# Fitting a minibinder to a cyanobacterial DUF3148 protein

A leucine sits where a loop gives way to a helix in our target, a DUF3148 domain-containing protein from Cyanobacteriota. An 88-residue minibinder is modelled against this stretch.

The target sequence: MTTGPIPDETPSNLEEQLLLEQAKAGVAIEIQGTPLKPLRCSPRLVENYGGEPGDWVKMSSTNSLILDGAAVQVHWYRNRKTGQDLEFKFKREYPKAAPRNQ

The starting binder: SRFGLPELTPAERRELAQRVRLAREDLARSSSPRMFALARYLISLLFREAAARPGGSPIFEAAAREIDRMDRREFKRFLREMARELAQ

A model of the two together, with the target as the first chain:
Amino acid sequence: MTTGPIPDETPSNLEEQLLLEQAKAGVAIEIQGTPLKPLRCSPRLVENYGGEPGDWVKMSSTNSLILDGAAVQVHWYRNRKTGQDLEFKFKREYPKAAPRNQ
Amino acid sequence: SRFGLPELTPAERRELAQRVRLAREDLARSSSPRMFALARYLISLLFREAAARPGGSPIFEAAAREIDRMDRREFKRFLREMARELAQ
């Protein structure tokens, strides 16, 4: 039932590569997961990478980029005790309706 | 290699191959000076990071400086050479 290790997503273009580099070097924020409310996926993270369920947090870049009409950010998981960062992925948010007059 | 490719870690070699591929694809479909500068910057950055790590070589810093000075024609030739070397 538990999925094995998930590799980082590969950037599809230079702008995504830049966004990934900025996420790795820049200021990031914790968006989900605390010791009192561990991530739902923390059992998988612990099984694959170790640590304790409350150590794992979901991170987000503070920068975003507009690519092909989508707002793109980078999300990943961090072990707050070891500093390990893994399973980087691009979170894309497409608008449902395009602006008609812009 | 004159850019120190044998001295890169396996992870750095995979990353370089990825950035070279993306750069070649972008330059083939666009003449944008901004995208050229971005491609050059990202590949130069890989070498600067390789120079900065424990076990880094002065060759990588020199490589980064050489890449930063390349014009578009030189950079495209460089990418072709890197793609060939990384495929071996």

That leucine is the target's Leu14. The loop from Thr10 to Asn13 precedes it, and Glu15, Gln17, Leu18 and Glu21 follow along the helix. All structures and outcomes here are computed, with each substitution's effect inferred from a predicted complex rather than measured. Every substitution is in the binder, and each mutant is compared with its parent, the best design so far.

## 1. Q18L and L45K

The binder's Gln18, in helix 1, rests on target Thr10 and hydrogen-bonds to Gln17. Its Leu45, in helix 2, grazes target Glu21. How does a mutant with Q18L and L45K fare?

It is predicted to fare worse, and has no reliable placement on the target. Lysine might seem a natural partner for Glu21, but this pair of changes shows no benefit.

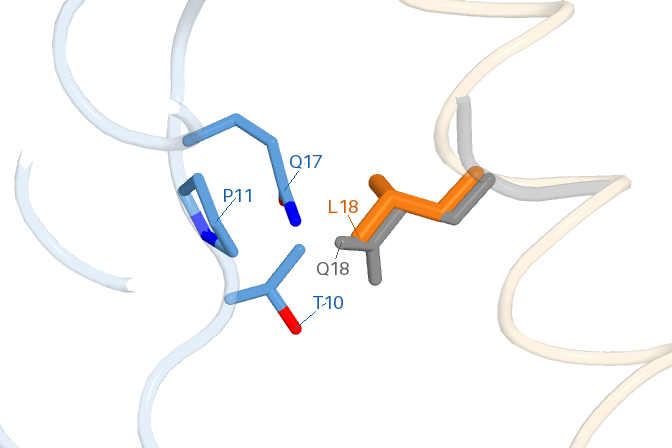
Q18L beside target Thr10, Pro11 and Gln17, with the old side chain gray, the new one orange and the target's residues blue. The close-ups each come from a single predicted structure, whose polar contacts are dashed; some don't hold up in repeat predictions, and the text doesn't count them.

## 2. D26W and R34H

The binder's Asp26 lies against target Leu14, and its Arg34 brushes target Glu15. Do D26W and R34H strengthen or weaken the grip?

They greatly weaken the predicted grip, leaving the binder's position uncertain. Tryptophan may be too bulky beside Leu14, though losing the arginine could matter as much.

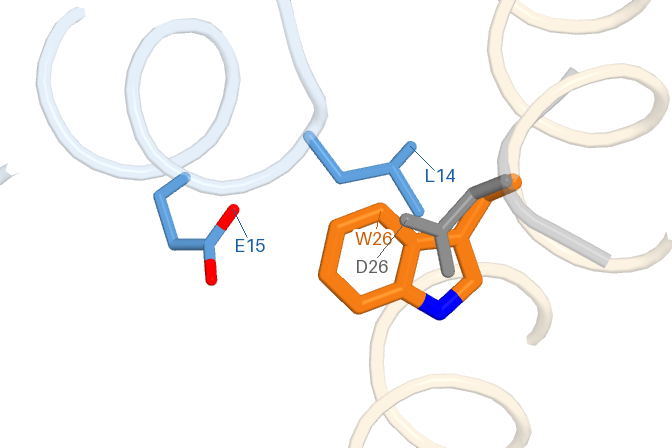
D26W, laid onto the parent's pose, near target Leu14 and Glu15.

## 3. Q18Y and A39Y

The binder's Gln18 meets target Thr10 and Gln17, while its Ala39 just reaches Leu14. How do Q18Y and A39Y change affinity?

Predicted affinity falls sharply, and no dependable complex emerges. Either ring could crowd the interface, especially the one replacing a small alanine.

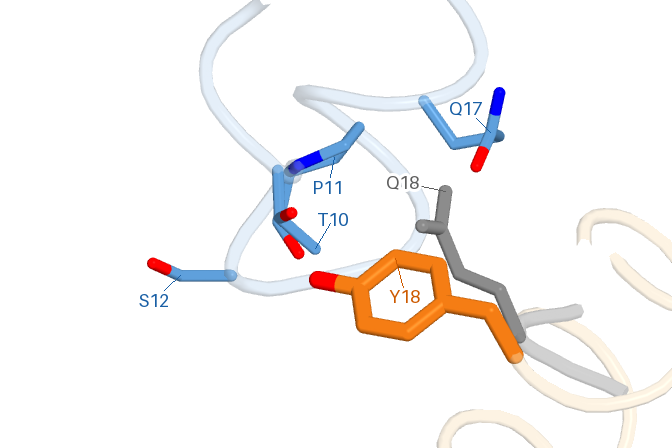
Q18Y, laid onto the parent's pose, near target Thr10, Pro11, Ser12 and Gln17.

## 4. R34A

The binder's Arg34, in helix 2, makes only glancing contact with target Glu15. What does R34A do to the interaction?

It loosens the modelled interaction greatly, and the pose becomes unreliable. So light a contact does not explain the loss, although arginine's positive charge may help near this acidic helix.

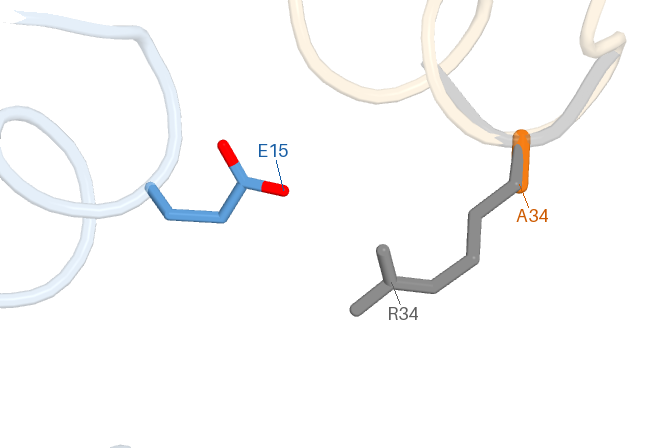
R34A, laid onto the parent's pose, near target Glu15.

## 5. L38I and A39S

The binder's Leu38 nestles against target Leu14, Glu15 and Leu18, and its Ala39 skims Leu14. Are L38I and A39S together neutral?

No, they are predicted to be very detrimental, with no clear docking position. Isoleucine branches closer to the backbone and serine adds polarity, so either might spoil a snug hydrophobic fit.

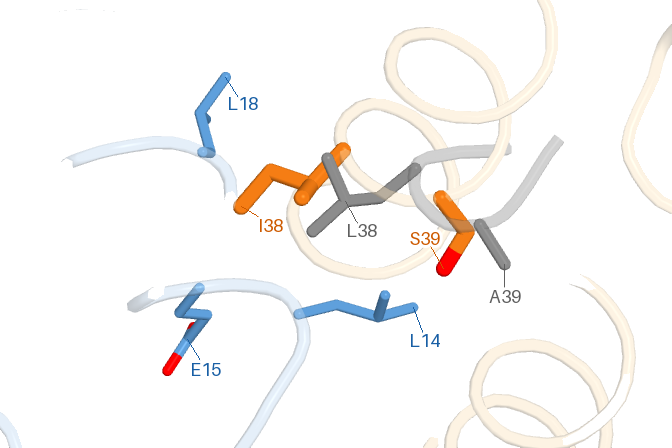
L38I and A39S with target Leu14, Glu15 and Leu18.

## 6. R19K

The binder's Arg19, in helix 1, leans on target Gln17 and Glu21 and forms a salt bridge with the latter. How does R19K compare with the parent?

It fares far worse in the prediction and cannot be placed with confidence. Lysine keeps the charge, so arginine's reach or its flat, hydrogen-bonding guanidinium group probably matters too.

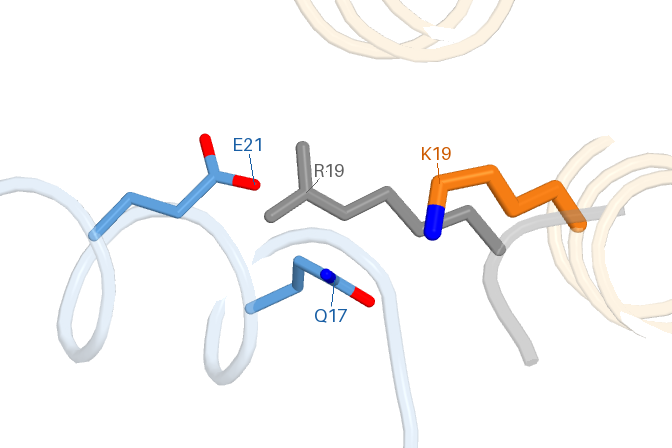
R19K with target Gln17 and Glu21.

## 7. E15D and L42F

The binder's Glu15 hydrogen-bonds to target Gln17 but lies near the like charge of Glu21. Its Leu42 fits against target Leu14, Gln17 and Leu18. Do E15D and L42F help or hurt the grip?

The predicted grip is much weaker, and the arrangement is unresolved. Phenylalanine may overfill leucine's space, but this mutant cannot separate that from shortening the acid.

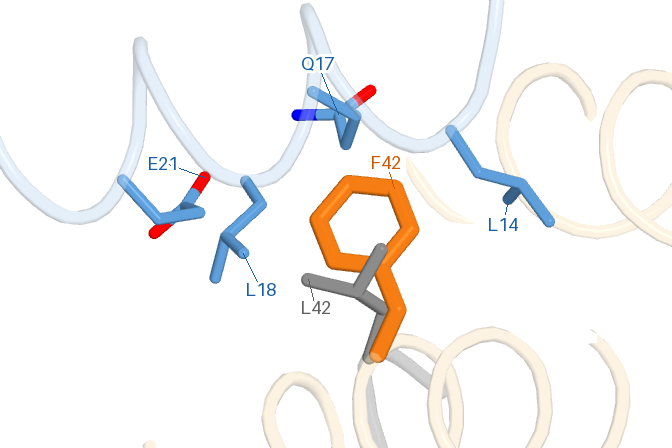
L42F, laid onto the parent's pose, near target Leu14, Gln17, Leu18 and Glu21.

## 8. E15T and A23M

The binder's Glu15 sits by target Gln17 and Glu21, and its Ala23 lightly touches Leu14. What happens to affinity with E15T and A23M?

It is expected to drop steeply, and no trustworthy pose remains. Threonine removes a repulsive charge but suits helices poorly, and methionine may not fit beside Leu14.

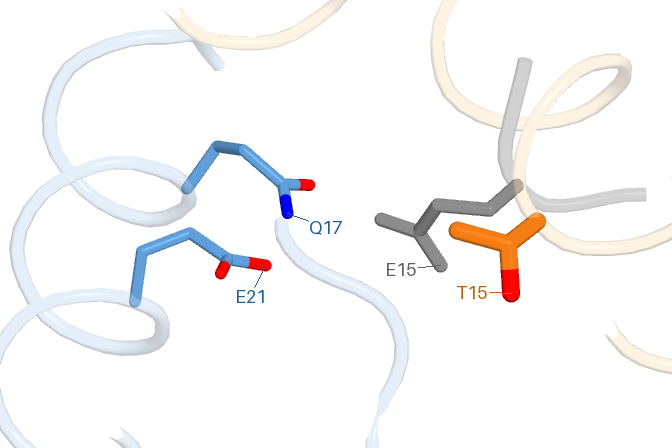
E15T with target Gln17 and Glu21.

## 9. L38Q

The binder's Leu38 covers target Leu14, Glu15 and Leu18. What does L38Q alone do to the interaction?

The computed interaction becomes far looser, with no settled binding mode. Glutamine is similar in size, which suggests that its polar amide is a poor match for the target's leucines.

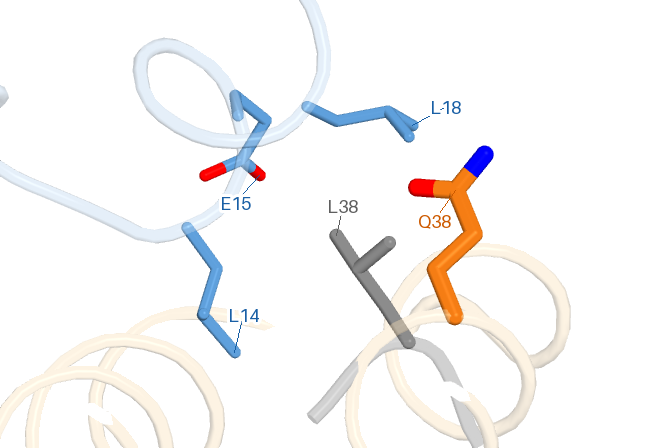
L38Q with target Leu14, Glu15 and Leu18.

## 10. E15D and Q18L

The binder's Glu15 and Gln18 both hydrogen-bond to target Gln17, and Gln18 also touches Thr10. Is combining E15D and Q18L neutral?

No, it is predicted to be beneficial, and this mutant becomes the parent. The hydrogen bonds go and Asp15 stays near target Glu21, but the binder's new Leu18 lies against both Thr10 and Pro11. Nonpolar contact with the loop may outweigh those bonds, though neither substitution is isolated. Both appeared in earlier setbacks, which casts suspicion on their partners there, L45K and L42F.

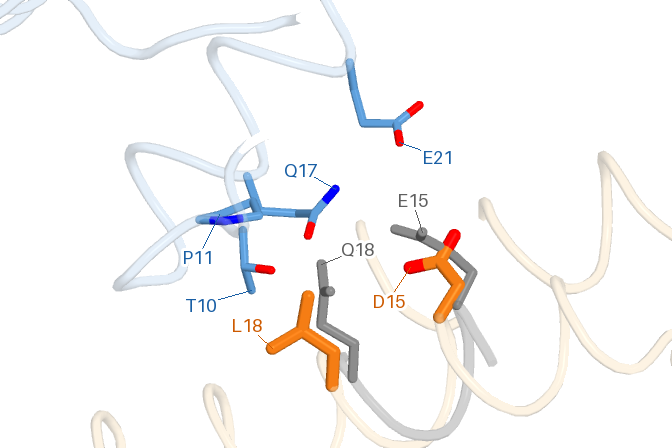
Q18L and E15D with target Thr10, Pro11, Gln17 and Glu21.

## 11. E49Q and M82R

The binder's Glu49, in helix 2, sits near the like-charged target Glu21. Its Met82, in helix 4, has no consistent target contact. How does a mutant with E49Q and M82R fare?

It is predicted to fare better, and both substitutions carry forward. Gln49 hydrogen-bonds to Glu21, while Arg82 makes no regular contact. Trading repulsion for a hydrogen bond is a plausible cause, but Arg82 could contribute indirectly.

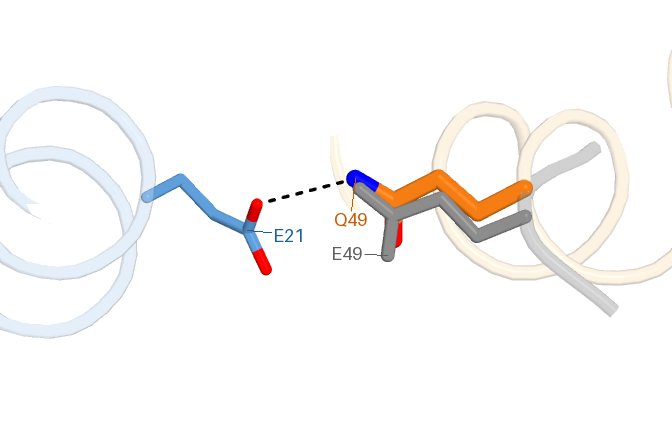
E49Q with target Glu21.

## 12. R19Y

In this parent, the binder's Arg19 still touches target Gln17 and pairs with Glu21. Does R19Y strengthen or weaken the grip?

It weakens the modelled grip severely, and the placement is doubtful. Tyrosine cannot form the salt bridge, and together with the lysine result this suggests a need for both arginine's charge and its shape.

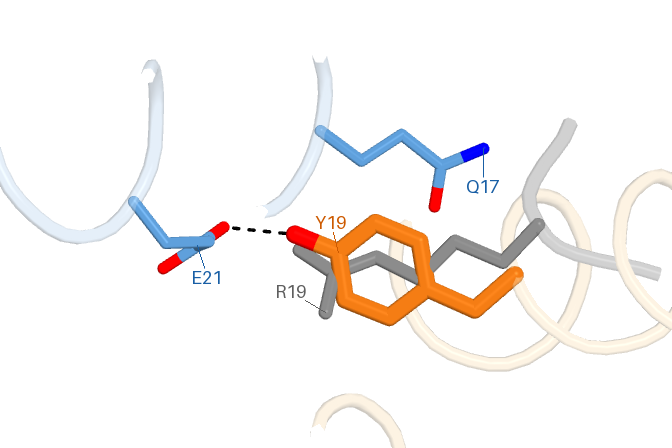
R19Y with target Gln17 and Glu21.

## 13. L18Q and R19H

The binder's Leu18 rests on target Thr10 and Pro11, while its Arg19 engages Gln17 and Glu21. How do L18Q and R19H affect affinity?

They lower predicted affinity greatly, giving no convincing complex. Histidine, short and mostly uncharged, is the likelier cause given the other Arg19 mutants, but restoring glutamine may also cost something.

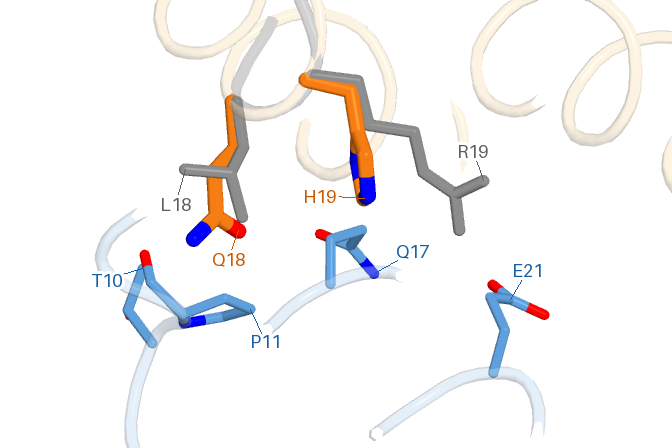
R19H and L18Q, laid onto the parent's pose, near target Thr10, Pro11, Gln17 and Glu21.

## 14. R72A

The binder's Arg72, in helix 4, has no lasting contact with the target. What does R72A do to the interaction?

It tightens the predicted interaction, making this mutant the parent. Ala72 also stays off the interface, but the binder's Asp26 gains contact with target Asn13 and its Met35 eases away from Leu14. The binder may settle differently, though the contacts do not show why.

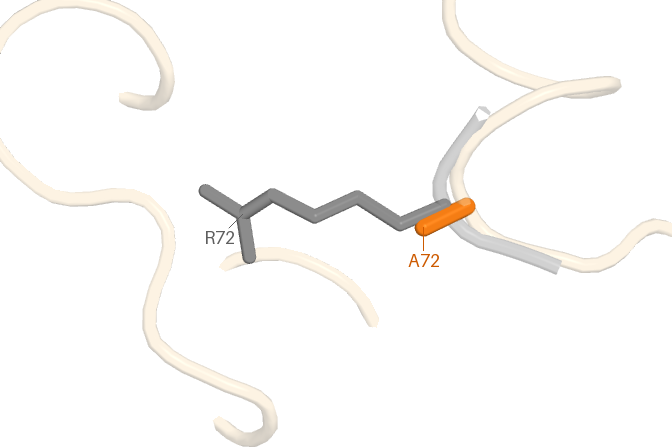
R72A, with no target residue close enough to be drawn.

## 15. M35H

The binder's Met35, in helix 2, now only grazes target Leu14. Is M35H a neutral change?

No, it is predicted to be detrimental. His35 makes no stable target contact, and the binder's Ala23 stops packing against Leu14. Its Asp26 loses both the contact with Asn13 and a hydrogen bond to Leu14's backbone. Methionine may help hold these neighbors in position.

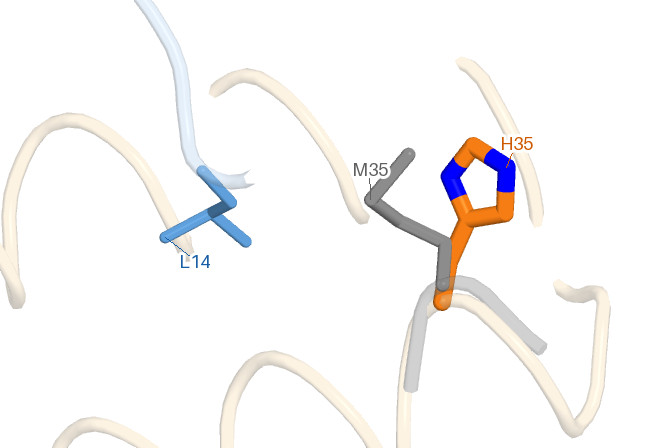
M35H with target Leu14.

## 16. D26R and L42F

The binder's Asp26 touches target Asn13 and Leu14 and hydrogen-bonds to Leu14's backbone. Its Leu42 meets target Leu14, Gln17 and Leu18. How does a mutant with D26R and L42F fare?

It is predicted to fare far worse, with no credible pose. Arginine cannot accept a backbone hydrogen bond as aspartate can, and phenylalanine may again be too large. Either could be responsible.

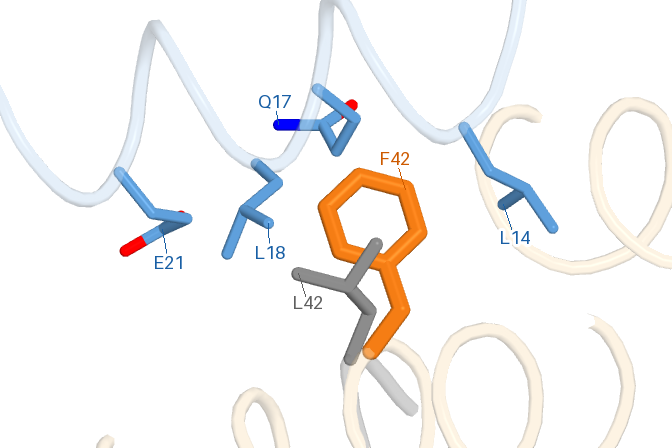
L42F, laid onto the parent's pose, near target Leu14, Gln17, Leu18 and Glu21.

## What this target wants

The best design is mutant 14, carrying E15D, Q18L, E49Q, M82R and R72A. Its interface is confidently modelled, and it is predicted to bind far better than the starting binder.

Its sequence: SRFGLPELTPAERRDLALRVRLAREDLARSSSPRMFALARYLISLLFRQAAARPGGSPIFEAAAREIDRMDAREFKRFLRERARELAQ

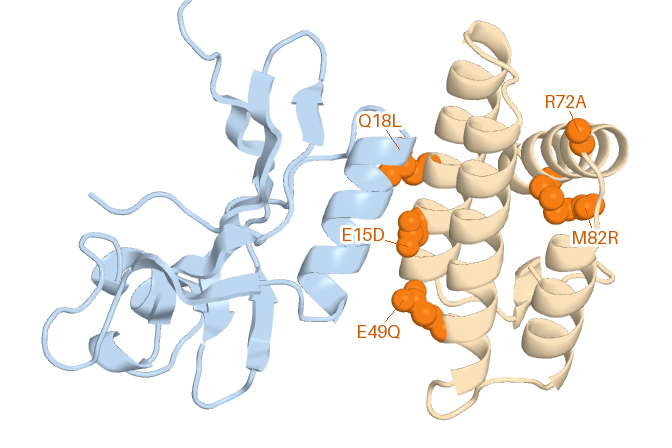
The final complex, with the target pale blue, the binder pale orange and side chains that differ from the start as orange spheres.

The predictions favor a close, largely hydrophobic fit around target Leu14 and Leu18. The binder supplies it through Leu22, Ala23, Leu38 and Leu42, with Met35 apparently in support and Asp26 bonding to the target's backbone. Along the target's loop, the binder's Leu18 covers Thr10 and Pro11, and its Leu22 runs from Pro11 to Leu14.

At target Glu21, the predictions favor arginine at binder position 19, with neutral Gln49 and nonpolar Leu45 alongside. Asp15 is tolerated despite its charge. The binder's Arg34 is worth keeping, and alanine is preferred at position 72, although contacts explain neither result.

The clearest things to avoid are replacing Arg19, even with lysine, putting a polar residue at 38, and swapping in alanine at 34 or histidine at 35. Bulkier residues at binder positions 23, 26, 39 and 42 also look unfavorable, but that evidence comes only from paired substitutions.